Q: This site on the small subunit of bacterial nitrite reductase (NADH) mixes acidic and polar loops with prolines and aromatic rings. How can an antibody Fv cover the greasy parts while satisfying the polar ones?

The target: MTQALKTRENTDIQQWMTVCTVTDIFPNTGVCALVEGQQVAIFRVQTNGEDKVFALSNYDPFSKANVLSRGILGDRQGVIKVASPIYKQNFNLATGECLDDESVSVPSYPVQIVDGNVQIGV

The starting Fv: VH: QVQLVQSGAEVKKPGASVKVSCKASGYNFTNSLIHWVRQAPGQRPEWMGWIWVVLGMTKYSQKFQDRVNLTRDTSASTVFMELINLRFEDTAIYYCIRQGKEMPWGQGTLVTVSS VL: EIVLTQSPLSLPVTLGQPASISCRSSQDRLFENPPYFLNWFQQRPGQSPRRLIYKASSRASGVPDRFSGSGSGTDFTLRISRVEAEDIGVYYCMQDNPISPTFGQGTRLEIK

A model of the two together, with the target as the first chain:
Amino acid sequence: MTQALKTRENTDIQQWMTVCTVTDIFPNTGVCALVEGQQVAIFRVQTNGEDKVFALSNYDPFSKANVLSRGILGDRQGVIKVASPIYKQNFNLATGECLDDESVSVPSYPVQIVDGNVQIGV
Amino acid sequence: QVQLVQSGAEVKKPGASVKVSCKASGYNFTNSLIHWVRQAPGQRPEWMGWIWVVLGMTKYSQKFQDRVNLTRDTSASTVFMELINLRFEDTAIYYCIRQGKEMPWGQGTLVTVSS
Amino acid sequence: EIVLTQSPLSLPVTLGQPASISCRSSQDRLFENPPYFLNWFQQRPGQSPRRLIYKASSRASGVPDRFSGSGSGTDFTLRISRVEAEDIGVYYCMQDNPISPTFGQGTRLEIK
């Protein structure tokens, strides 16, 4: 029996954590997962039959509540975004930057789909 | 107008620590995400980590994670970058940067490590 | 890690002539959709960097139209149609990865 040798790479992603399957998320909605003690909002955006996933902190700094996964997905001039369900501020799904106050951001997370599994980079 | 004002230049010996401050004004400091980047002489800027001010949540570059600590004092609208066990190659200008479309930078803090 | 490689590293130009700076990315999927991951910054002598171009080709507010960005896949270009004296400085490409932004080596623009 051979254990896989862990290679040390100069990367800022130490591991990929599987959190769900892509089909666990309804198209054009979000879910929340707990990743290393942090609530992460994970969004499935389906365009032209293709799935893309995005991951942001679930904490909305305007409402001070973990609610972003419950937000409404949309598009503003080509920017895919989520509107918080509380005060309706919009966050860029790729970057976490607030579209309504350029000084405000939430953390974004690397995310990918591998063999139907949604994985968060930590 | 947005301003990020950093503490002054420092000279340190190898093995010492440095703590650089970055004071923010003119924007929503509490809800911002602040990056720290350094630029050694003649080198590309190099990302060290970020801090999300509202929760104090941090992420560090793998290169620096064992030596860098980012903190904040929300009552003073200030973030801090501490780098320990300084080496000669840590000589650089250190910058704080607010994430966002304008992406303003602080003026930079020169840290010189010499014996 | 995404590595951005700039060329040339030093670019002497004559005032009024065009200049062109290349940036090549080690990965192409971050720049396909959306292209807003690639930025260009200008650092004038003694100043902090300022953003010139975002999303590969969009000019930031207040940036003269002699600056333009182009490119796709892994290859991107910053062009200055007519170099002016105020354009002296170092130019960086940068990608704003969700975890960690990374920068090119910089291109020093100088007047010959």
């Amino acid at each position: 029996m051979t254990q896989a040798l862990k290679t040390r790479e100069n990367t800022d992603i130490q591991q990929w954590m599987t959190v769900c399957t892509v089909t666990d998320i309804f198209p054009n909605t979000g879910v929340c997962a707990l990743v290393e003690g942090q609530q992460v909002a994970i969004f499935r955006v389906q365009t032209n039959g293709e799935d893309k996933v995005f991951a942001l902190s679930n904490y909305d700094p305007f409402s001070k509540a973990n609610v972003l996964s419950r937000g409404i997905l949309g598009d503003r001039q080509g920017v895919i975004k989520v509107a918080s369900p509380i005060y309706k501020q919009n966050f860029n799904l790729a970057t976490g930057e607030c579209l309504d106050d350029e000084s405000v951001s939430v953390p974004s997370y690397p995310v990918q789909i591998v063999d139907g599994n949604v994985q968060i980079g930590v | 107008q947005v301003q990020l004002v950093q503490s002054g230049a420092e000279v340190k010996k190898p093995g010492a620590s440095v703590k650089v401050s970055c004071k923010a004004s003119g924007y929503n400091f509490t809800n911002s995400l602040i990056h720290w980047v350094r630029q050694a002489p003649g080198q590309r800027p190099e990302w060290m980590g970020w801090i999300w001010v509202v929760l104090g949540m941090t992420k560090y570059s793998q290169k620096f994670q064992d030596r860098v600590n980012l903190t904040r004092d929300t009552s003073a609208s200030t973030v801090f970058m501490e780098l320990i066990n300084l080496r000669f190659e840590d000589t650089a200008i250190y910058y704080c940067i607010r994430q966002g479309k304008e992406m303003p930078w602080g003026q930079g803090t020169l840290v010189t490590v010499s014996s | 890690e995404i590595v951005l490689t700039q060329s040339p590293l030093s670019l002497p130009v004559t005032l009024g002539q065009p200049a062109s700076i290349s940036c090549r990315s080690s990965q192409d999927r971050l720049f396909e959709n959306p292209p807003y991951f690639l930025n260009w910054f200008q650092q004038r002598p003694g100043q902090s960097p300022r953003r010139l171009i975002y999303k590969a080709s969009s000019r930031a507010s207040g940036v003269p139209d002699r600056f333009s960005g182009s490119g796709s896949g892994t290859d991107f270009t910053l062009r200055i149609s007519r170099v002016e004296a105020e354009d002296i400085g170092v130019y960086y490409c940068m990608q704003d990865n969700p975890i960690s932004p990374t920068f090119g080596q910089g291109t020093r623009l100088e007047i010959k």

A: Every structure and binding outcome here is computed, not measured. H: and L: mark the heavy and light chains, each numbered sequentially; unprefixed residues are the target's. Initially, H:Trp52 in CDR-H2 lies against Ser57, Tyr59, Pro61, Val106 and Pro107, and hydrogen-bonds to the Ser105 backbone.

Q: Is predicted binding up, down or flat after L:E32Q?

A: Up. In CDR-L1, the glutamate has no steady partner, while glutamine grazes Lys52 and Val53. The H:Gly100 backbone gains a hydrogen bond to Glu97, and L:Phe37 meets Ala94. Shedding a charge may help the Fv settle against this acidic target. This becomes the current lead, the basis for further mutations.

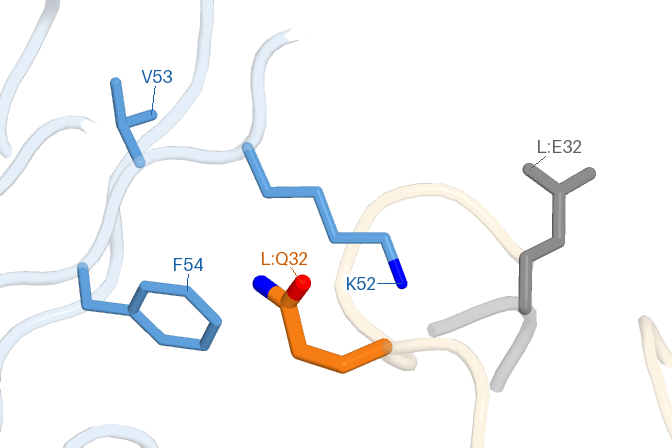
L:E32Q near Lys52, Val53 and Phe54, with the old side chain gray, the new orange and the target blue. Dashes in these pictures mark polar contacts in a single prediction; a bond that most other predictions lack is treated as absent in the text.

Q: How does H:N28D + H:L55K + L:F37H affect affinity?

A: Predicted affinity decreases. H:Asn28 in CDR-H1 contacts Ser103 and Val104; aspartate loses both and sits near Asp101, suggesting repulsion. H:Lys55 still touches Tyr59, and L:His37 trades Ala94 for Thr95 and a hydrogen bond to Glu97. The pose shifts, and the lead stands.

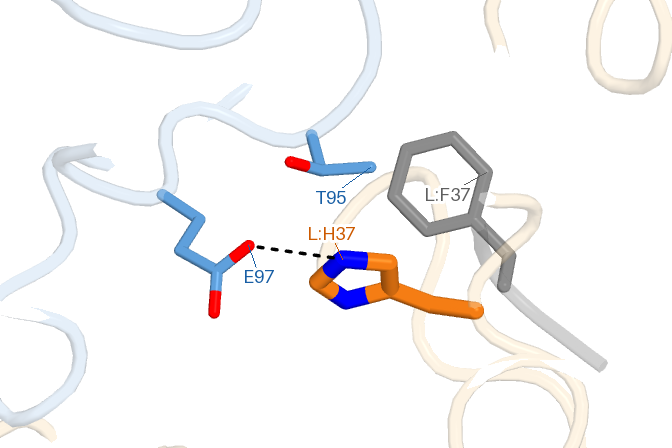
L:F37H with Thr95 and Glu97.

Q: Is H:M57S + H:R98Y + L:L30V deleterious?

A: Yes, severely, in the prediction. H:Met57 covers Gln38 and Pro107, whereas the short serine only skims Gln38. In CDR-H3, tyrosine bonds to the Ser103 backbone but cannot replace the salt bridge from H:Arg98 to Glu102. Neither residue at L:30 holds a contact.

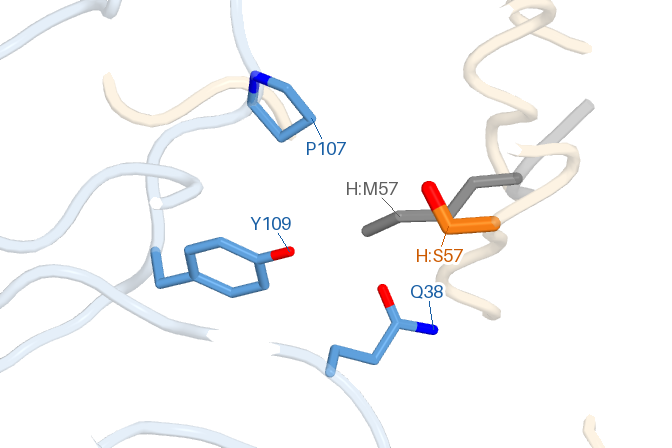
H:M57S with Gln38, Pro107 and Tyr109.

Q: Does H:R98S + H:K101Y strengthen binding?

A: No, modelled binding gets much weaker. Serine loses the arginine's hold on Glu102 and Ser103. H:Tyr101 rests against Glu102, which the lysine only brushes, but removing two positive charges beside an acidic loop is probably costly.

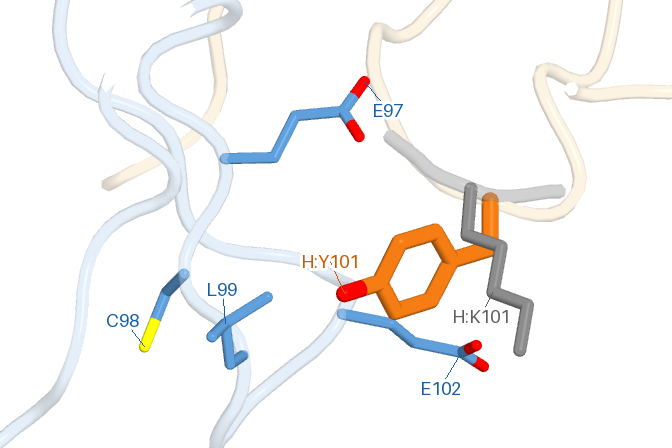
H:K101Y with Glu97, Cys98, Leu99 and Glu102.

Q: Up, down or flat after H:W50L + H:K59I + L:F37W?

A: Predicted to be far down. In the lead, H:Trp50 lies on Pro107, H:Lys59 grazes Val122 and L:Phe37 touches Ala94. The variant has no reliable placement, so new contacts are unknown. Losing the ring against proline is one plausible cause.

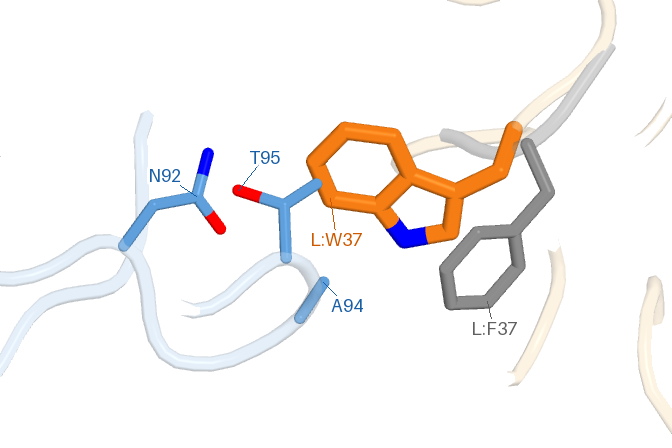
L:F37W overlaid on the earlier pose, near Asn92, Ala94 and Thr95.

Q: What does L:Q32V do to affinity?

A: Nothing discernible is predicted. Valine gives up the faint contacts with Lys52 and Val53 as the pose shifts. Losing glutamate's charge may therefore matter more than gaining an amide. Glutamine stays.

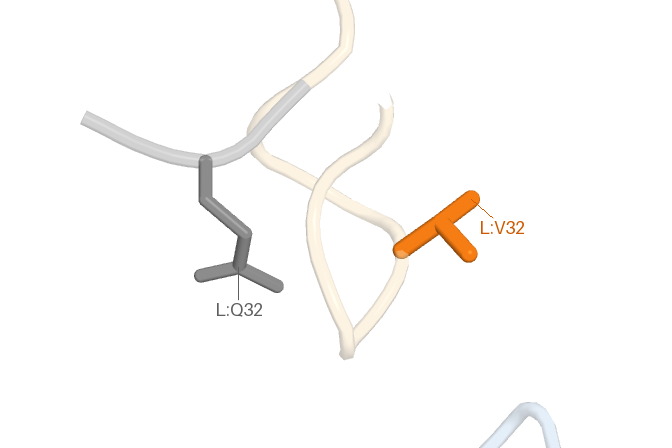
L:Q32V, with no target residue close enough to draw.

Q: Is H:Y27Q + H:W52D + H:R98K harmful?

A: Yes, the prediction is far worse, with no trustworthy pose. The replaced residues provide packing on Ser103, the broad tryptophan contact and the Glu102 salt bridge. A small, charged aspartate seems ill suited to the patch around Tyr59 and Pro61, though it is not tested alone.

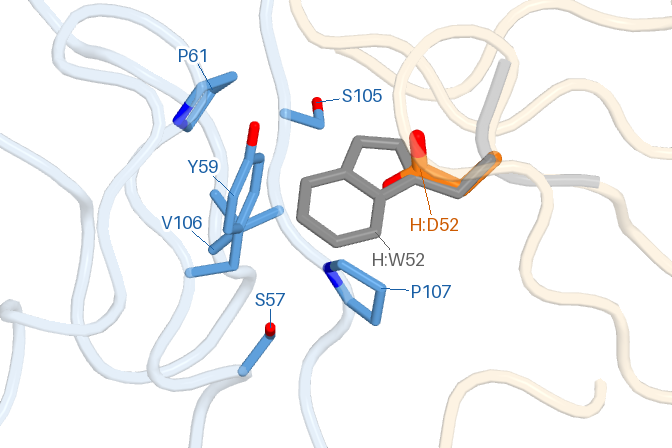
H:W52D overlaid on the earlier pose, with Tyr59, Pro61, Val106 and Pro107.

Q: Does H:S32G + H:G100R + L:S100A tighten binding?

A: No, it is predicted to weaken greatly. H:Arg100 bridges to Glu102 in place of glycine's backbone bond to Glu97. H:Gly32 stays marginal near Ser103, and L:Ala100 loses a faint touch on Asp12. The pose shifts and CDR-H1 loses packing on Pro61 and Val104, which may outweigh the new bridge.

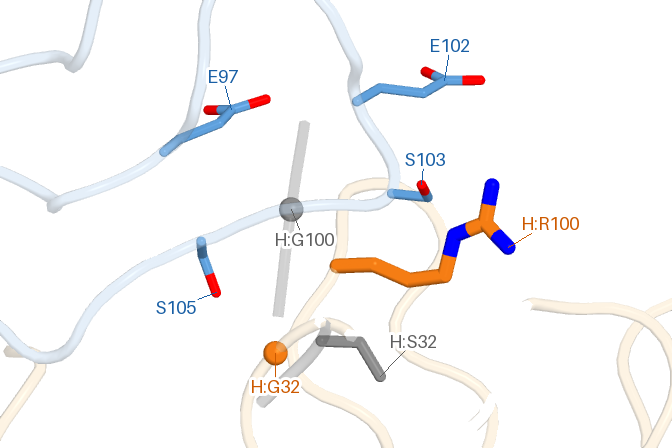
H:G100R and H:S32G with Glu97, Glu102, Ser103 and Ser105.

Q: Which way does binding go after H:S32D + L:N97D + L:I99L?

A: Sharply down, as modelled. In CDR-L3, the previously unengaged L:97 now bridges to Arg8, and L:99 moves from grazing Asp12 to grazing Ser108. H:Asp32 loses its touch on Ser103. CDR-H1 also loses its Val104 packing and Ser105 backbone bond, perhaps because the added acid disturbs it.

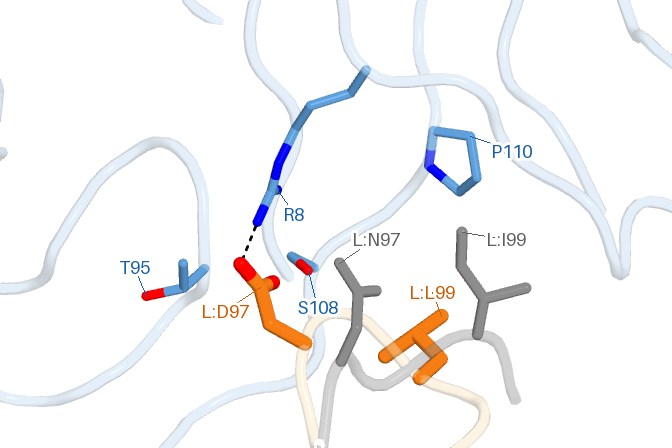
L:I99L and L:N97D with Arg8, Thr95, Ser108 and Pro110.

Q: What is the effect of H:Y27H + H:L55F + L:N33S?

A: Computed affinity falls. Histidine only skims Asp101 and Ser103, where tyrosine sits firmly on Ser103. H:55 still meets Tyr59 and L:33 still brushes Lys52, but H:Trp52 loses Pro61 and H:Met57 loses Pro107. Looser packing may be responsible.

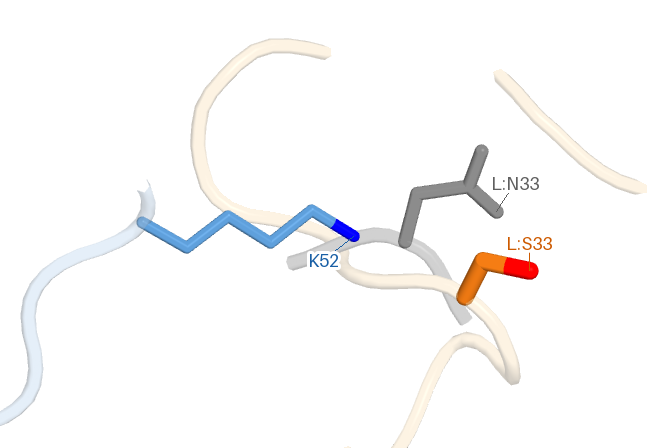
L:N33S beside Lys52.

Q: Is L:F31Y deleterious?

A: No, it is predicted to be neutral. Neither ring has a steady partner. In the shifted pose, L:Pro34 replaces L:Phe37 on Ala94, and other exchanges apparently balance. It is not kept.

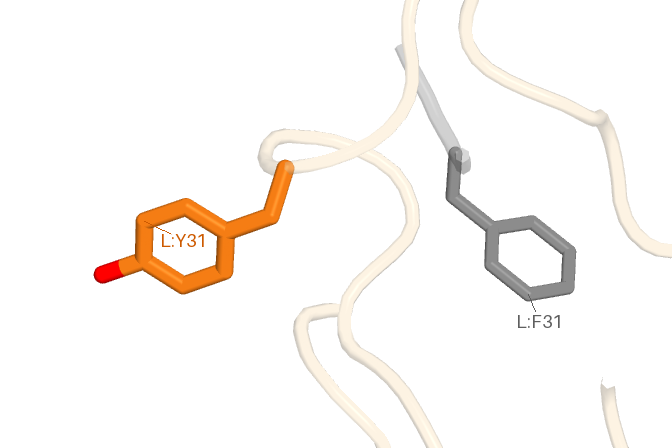
L:F31Y, with no target residue within drawing range.

Q: Does H:V54T + L:K55R + L:N97Q strengthen binding?

A: No, expected binding stays about the same. Threonine, similar in shape to valine, preserves the Tyr59 contact. L:55 in CDR-L2 still only grazes Val79, and L:Gln97 gains a slight touch on Ala94. The lead is unchanged.

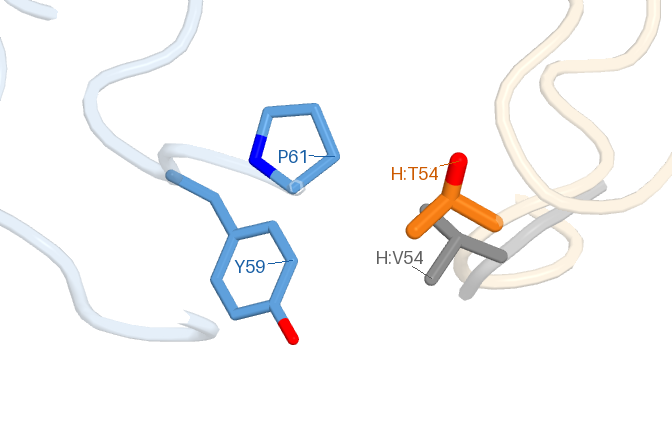
H:V54T with Tyr59 and Pro61.

Q: Up, down or flat after H:Y27L + L:Y36F?

A: Down, by prediction. Leucine loosens the Ser103 contact, and phenylalanine loses the tyrosine's packing on Ala94. The pose shifts and the H:Arg98 salt bridge to Glu102 breaks. Either substitution could be the cause.

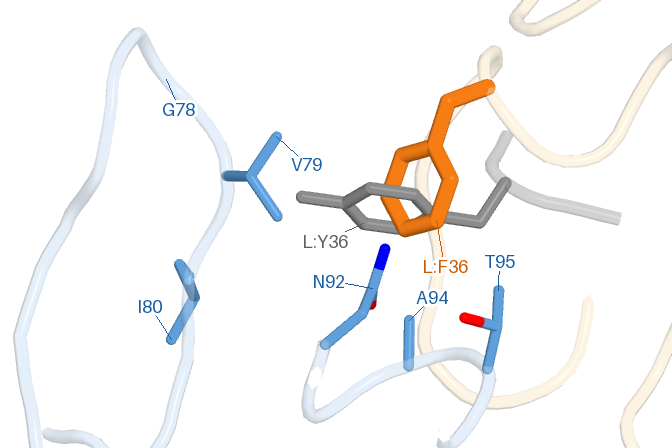
L:Y36F with Val79, Asn92, Ala94 and Thr95.

Q: How does affinity respond to H:K101R + L:Y36E + L:K55R?

A: Predicted affinity increases. H:101 goes from brushing Glu97 and Glu102 to a backbone hydrogen bond with Glu102, though H:Gly100 loses its bond to Glu97. L:Glu36 keeps the Ala94 contact, so a ring appears unnecessary there. L:Arg55 skims Gln77 as well as Val79. Credit cannot be divided, and all three enter the current lead.

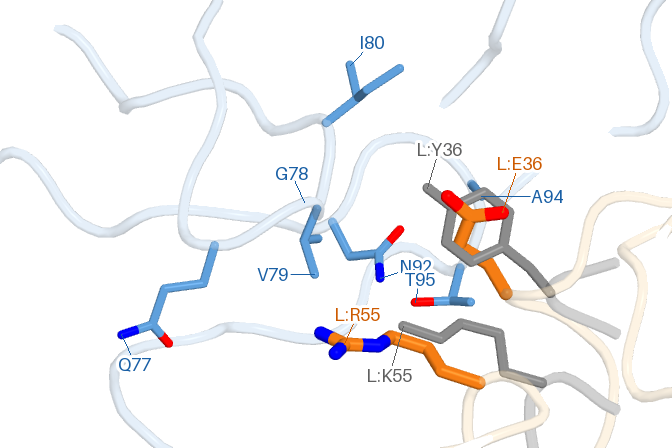
L:Y36E and L:K55R with Gln77, Val79, Asn92 and Ala94.

Q: Is H:Q99K + L:D96E detrimental?

A: No, it is modelled as advantageous. Lysine retains glutamine's hydrogen bond to the Thr95 backbone and its packing on Glu97 and Ser105, then adds a salt bridge to Glu97. That is the likeliest gain, although the mutations are not separated; L:96 remains an acid near Glu97. Both are carried forward.

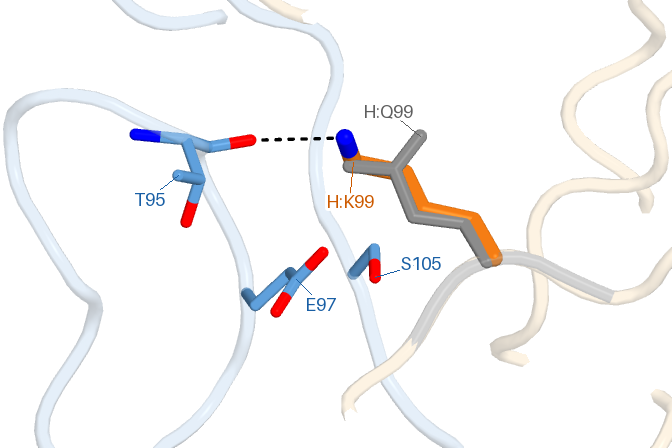
H:Q99K with Thr95, Glu97 and Ser105.

Q: Does H:R98Q + H:R101Q + L:P98L improve binding?

A: No, predicted binding weakens. The glutamines lose the salt bridge and backbone bond to Glu102, and H:Glu102 now approaches that like charge, probably unfavorably. L:Pro98 spans Ser108, Tyr109 and Pro110, whereas leucine meets Pro107 and Ser108 in a shifted pose.

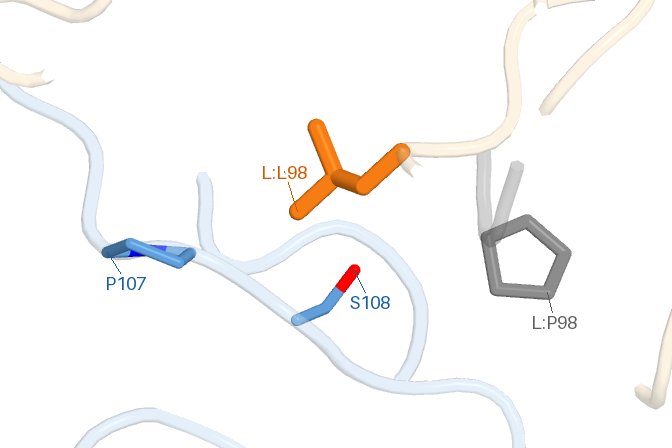
L:P98L with Pro107 and Ser108.

Q: Up, down or flat after H:R101L + L:F37Y?

A: Flat, as computed. Leucine loses the packing on Glu102 but keeps the backbone bond, suggesting that this bond needs no charge. L:Tyr37 keeps Thr95, gives up Ala94 and hydrogen-bonds to Asn92, while L:Glu36 loses its own bond there. Neither is kept.

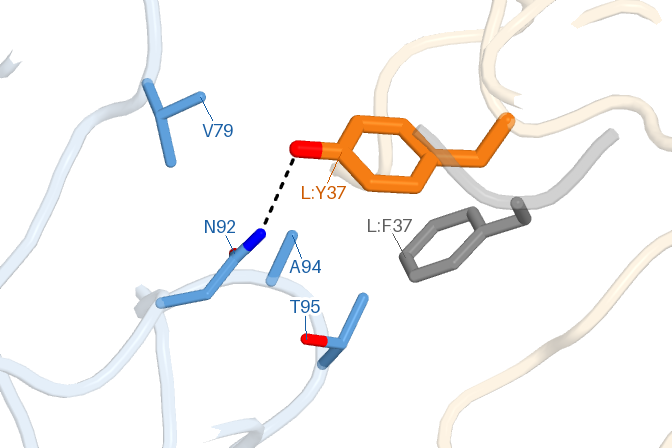
L:F37Y with Val79, Asn92, Ala94 and Thr95.

Q: Which design comes out best?

A: The one carrying H:Q99K + H:K101R + L:E32Q + L:Y36E + L:K55R + L:D96E, predicted to bind far better than the start, with a confidently modelled interface.

Its sequence: VH: QVQLVQSGAEVKKPGASVKVSCKASGYNFTNSLIHWVRQAPGQRPEWMGWIWVVLGMTKYSQKFQDRVNLTRDTSASTVFMELINLRFEDTAIYYCIRKGREMPWGQGTLVTVSS VL: EIVLTQSPLSLPVTLGQPASISCRSSQDRLFQNPPEFLNWFQQRPGQSPRRLIYRASSRASGVPDRFSGSGSGTDFTLRISRVEAEDIGVYYCMQENPISPTFGQGTRLEIK

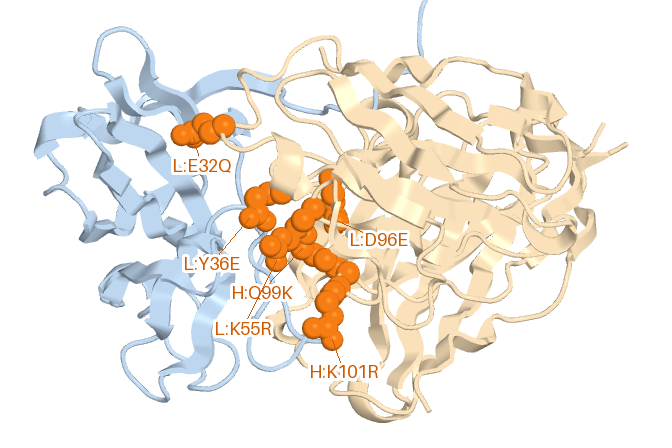
The final complex, target pale blue and binder pale orange, with mutated side chains as orange spheres.

Q: What does this target want from a binder?

A: The predictions favor broad nonpolar packing beside well-placed positive charge. H:Trp50 and H:Trp52 cover Pro107, with H:Trp52 extending to Pro61 and Tyr59, which H:Val54 and H:Leu55 also touch. H:Tyr27, H:Asn28 and H:Asn31 hold the Ser103 to Ser105 stretch. H:Arg98 pairs with Glu102 and H:Lys99 with Glu97, while H:101 supplies a backbone bond. The light chain contributes an uncharged residue at L:32, polar and packing contacts at L:36 and L:37 around Asn92 and Ala94, and L:Pro98 and L:Ile99 against Pro110.

They disfavor acids in CDR-H1, shrinking the tryptophans, and replacing H:Tyr27 or H:Arg98, although this evidence comes from combined mutations. A new salt bridge appears most useful when it leaves the existing packing intact.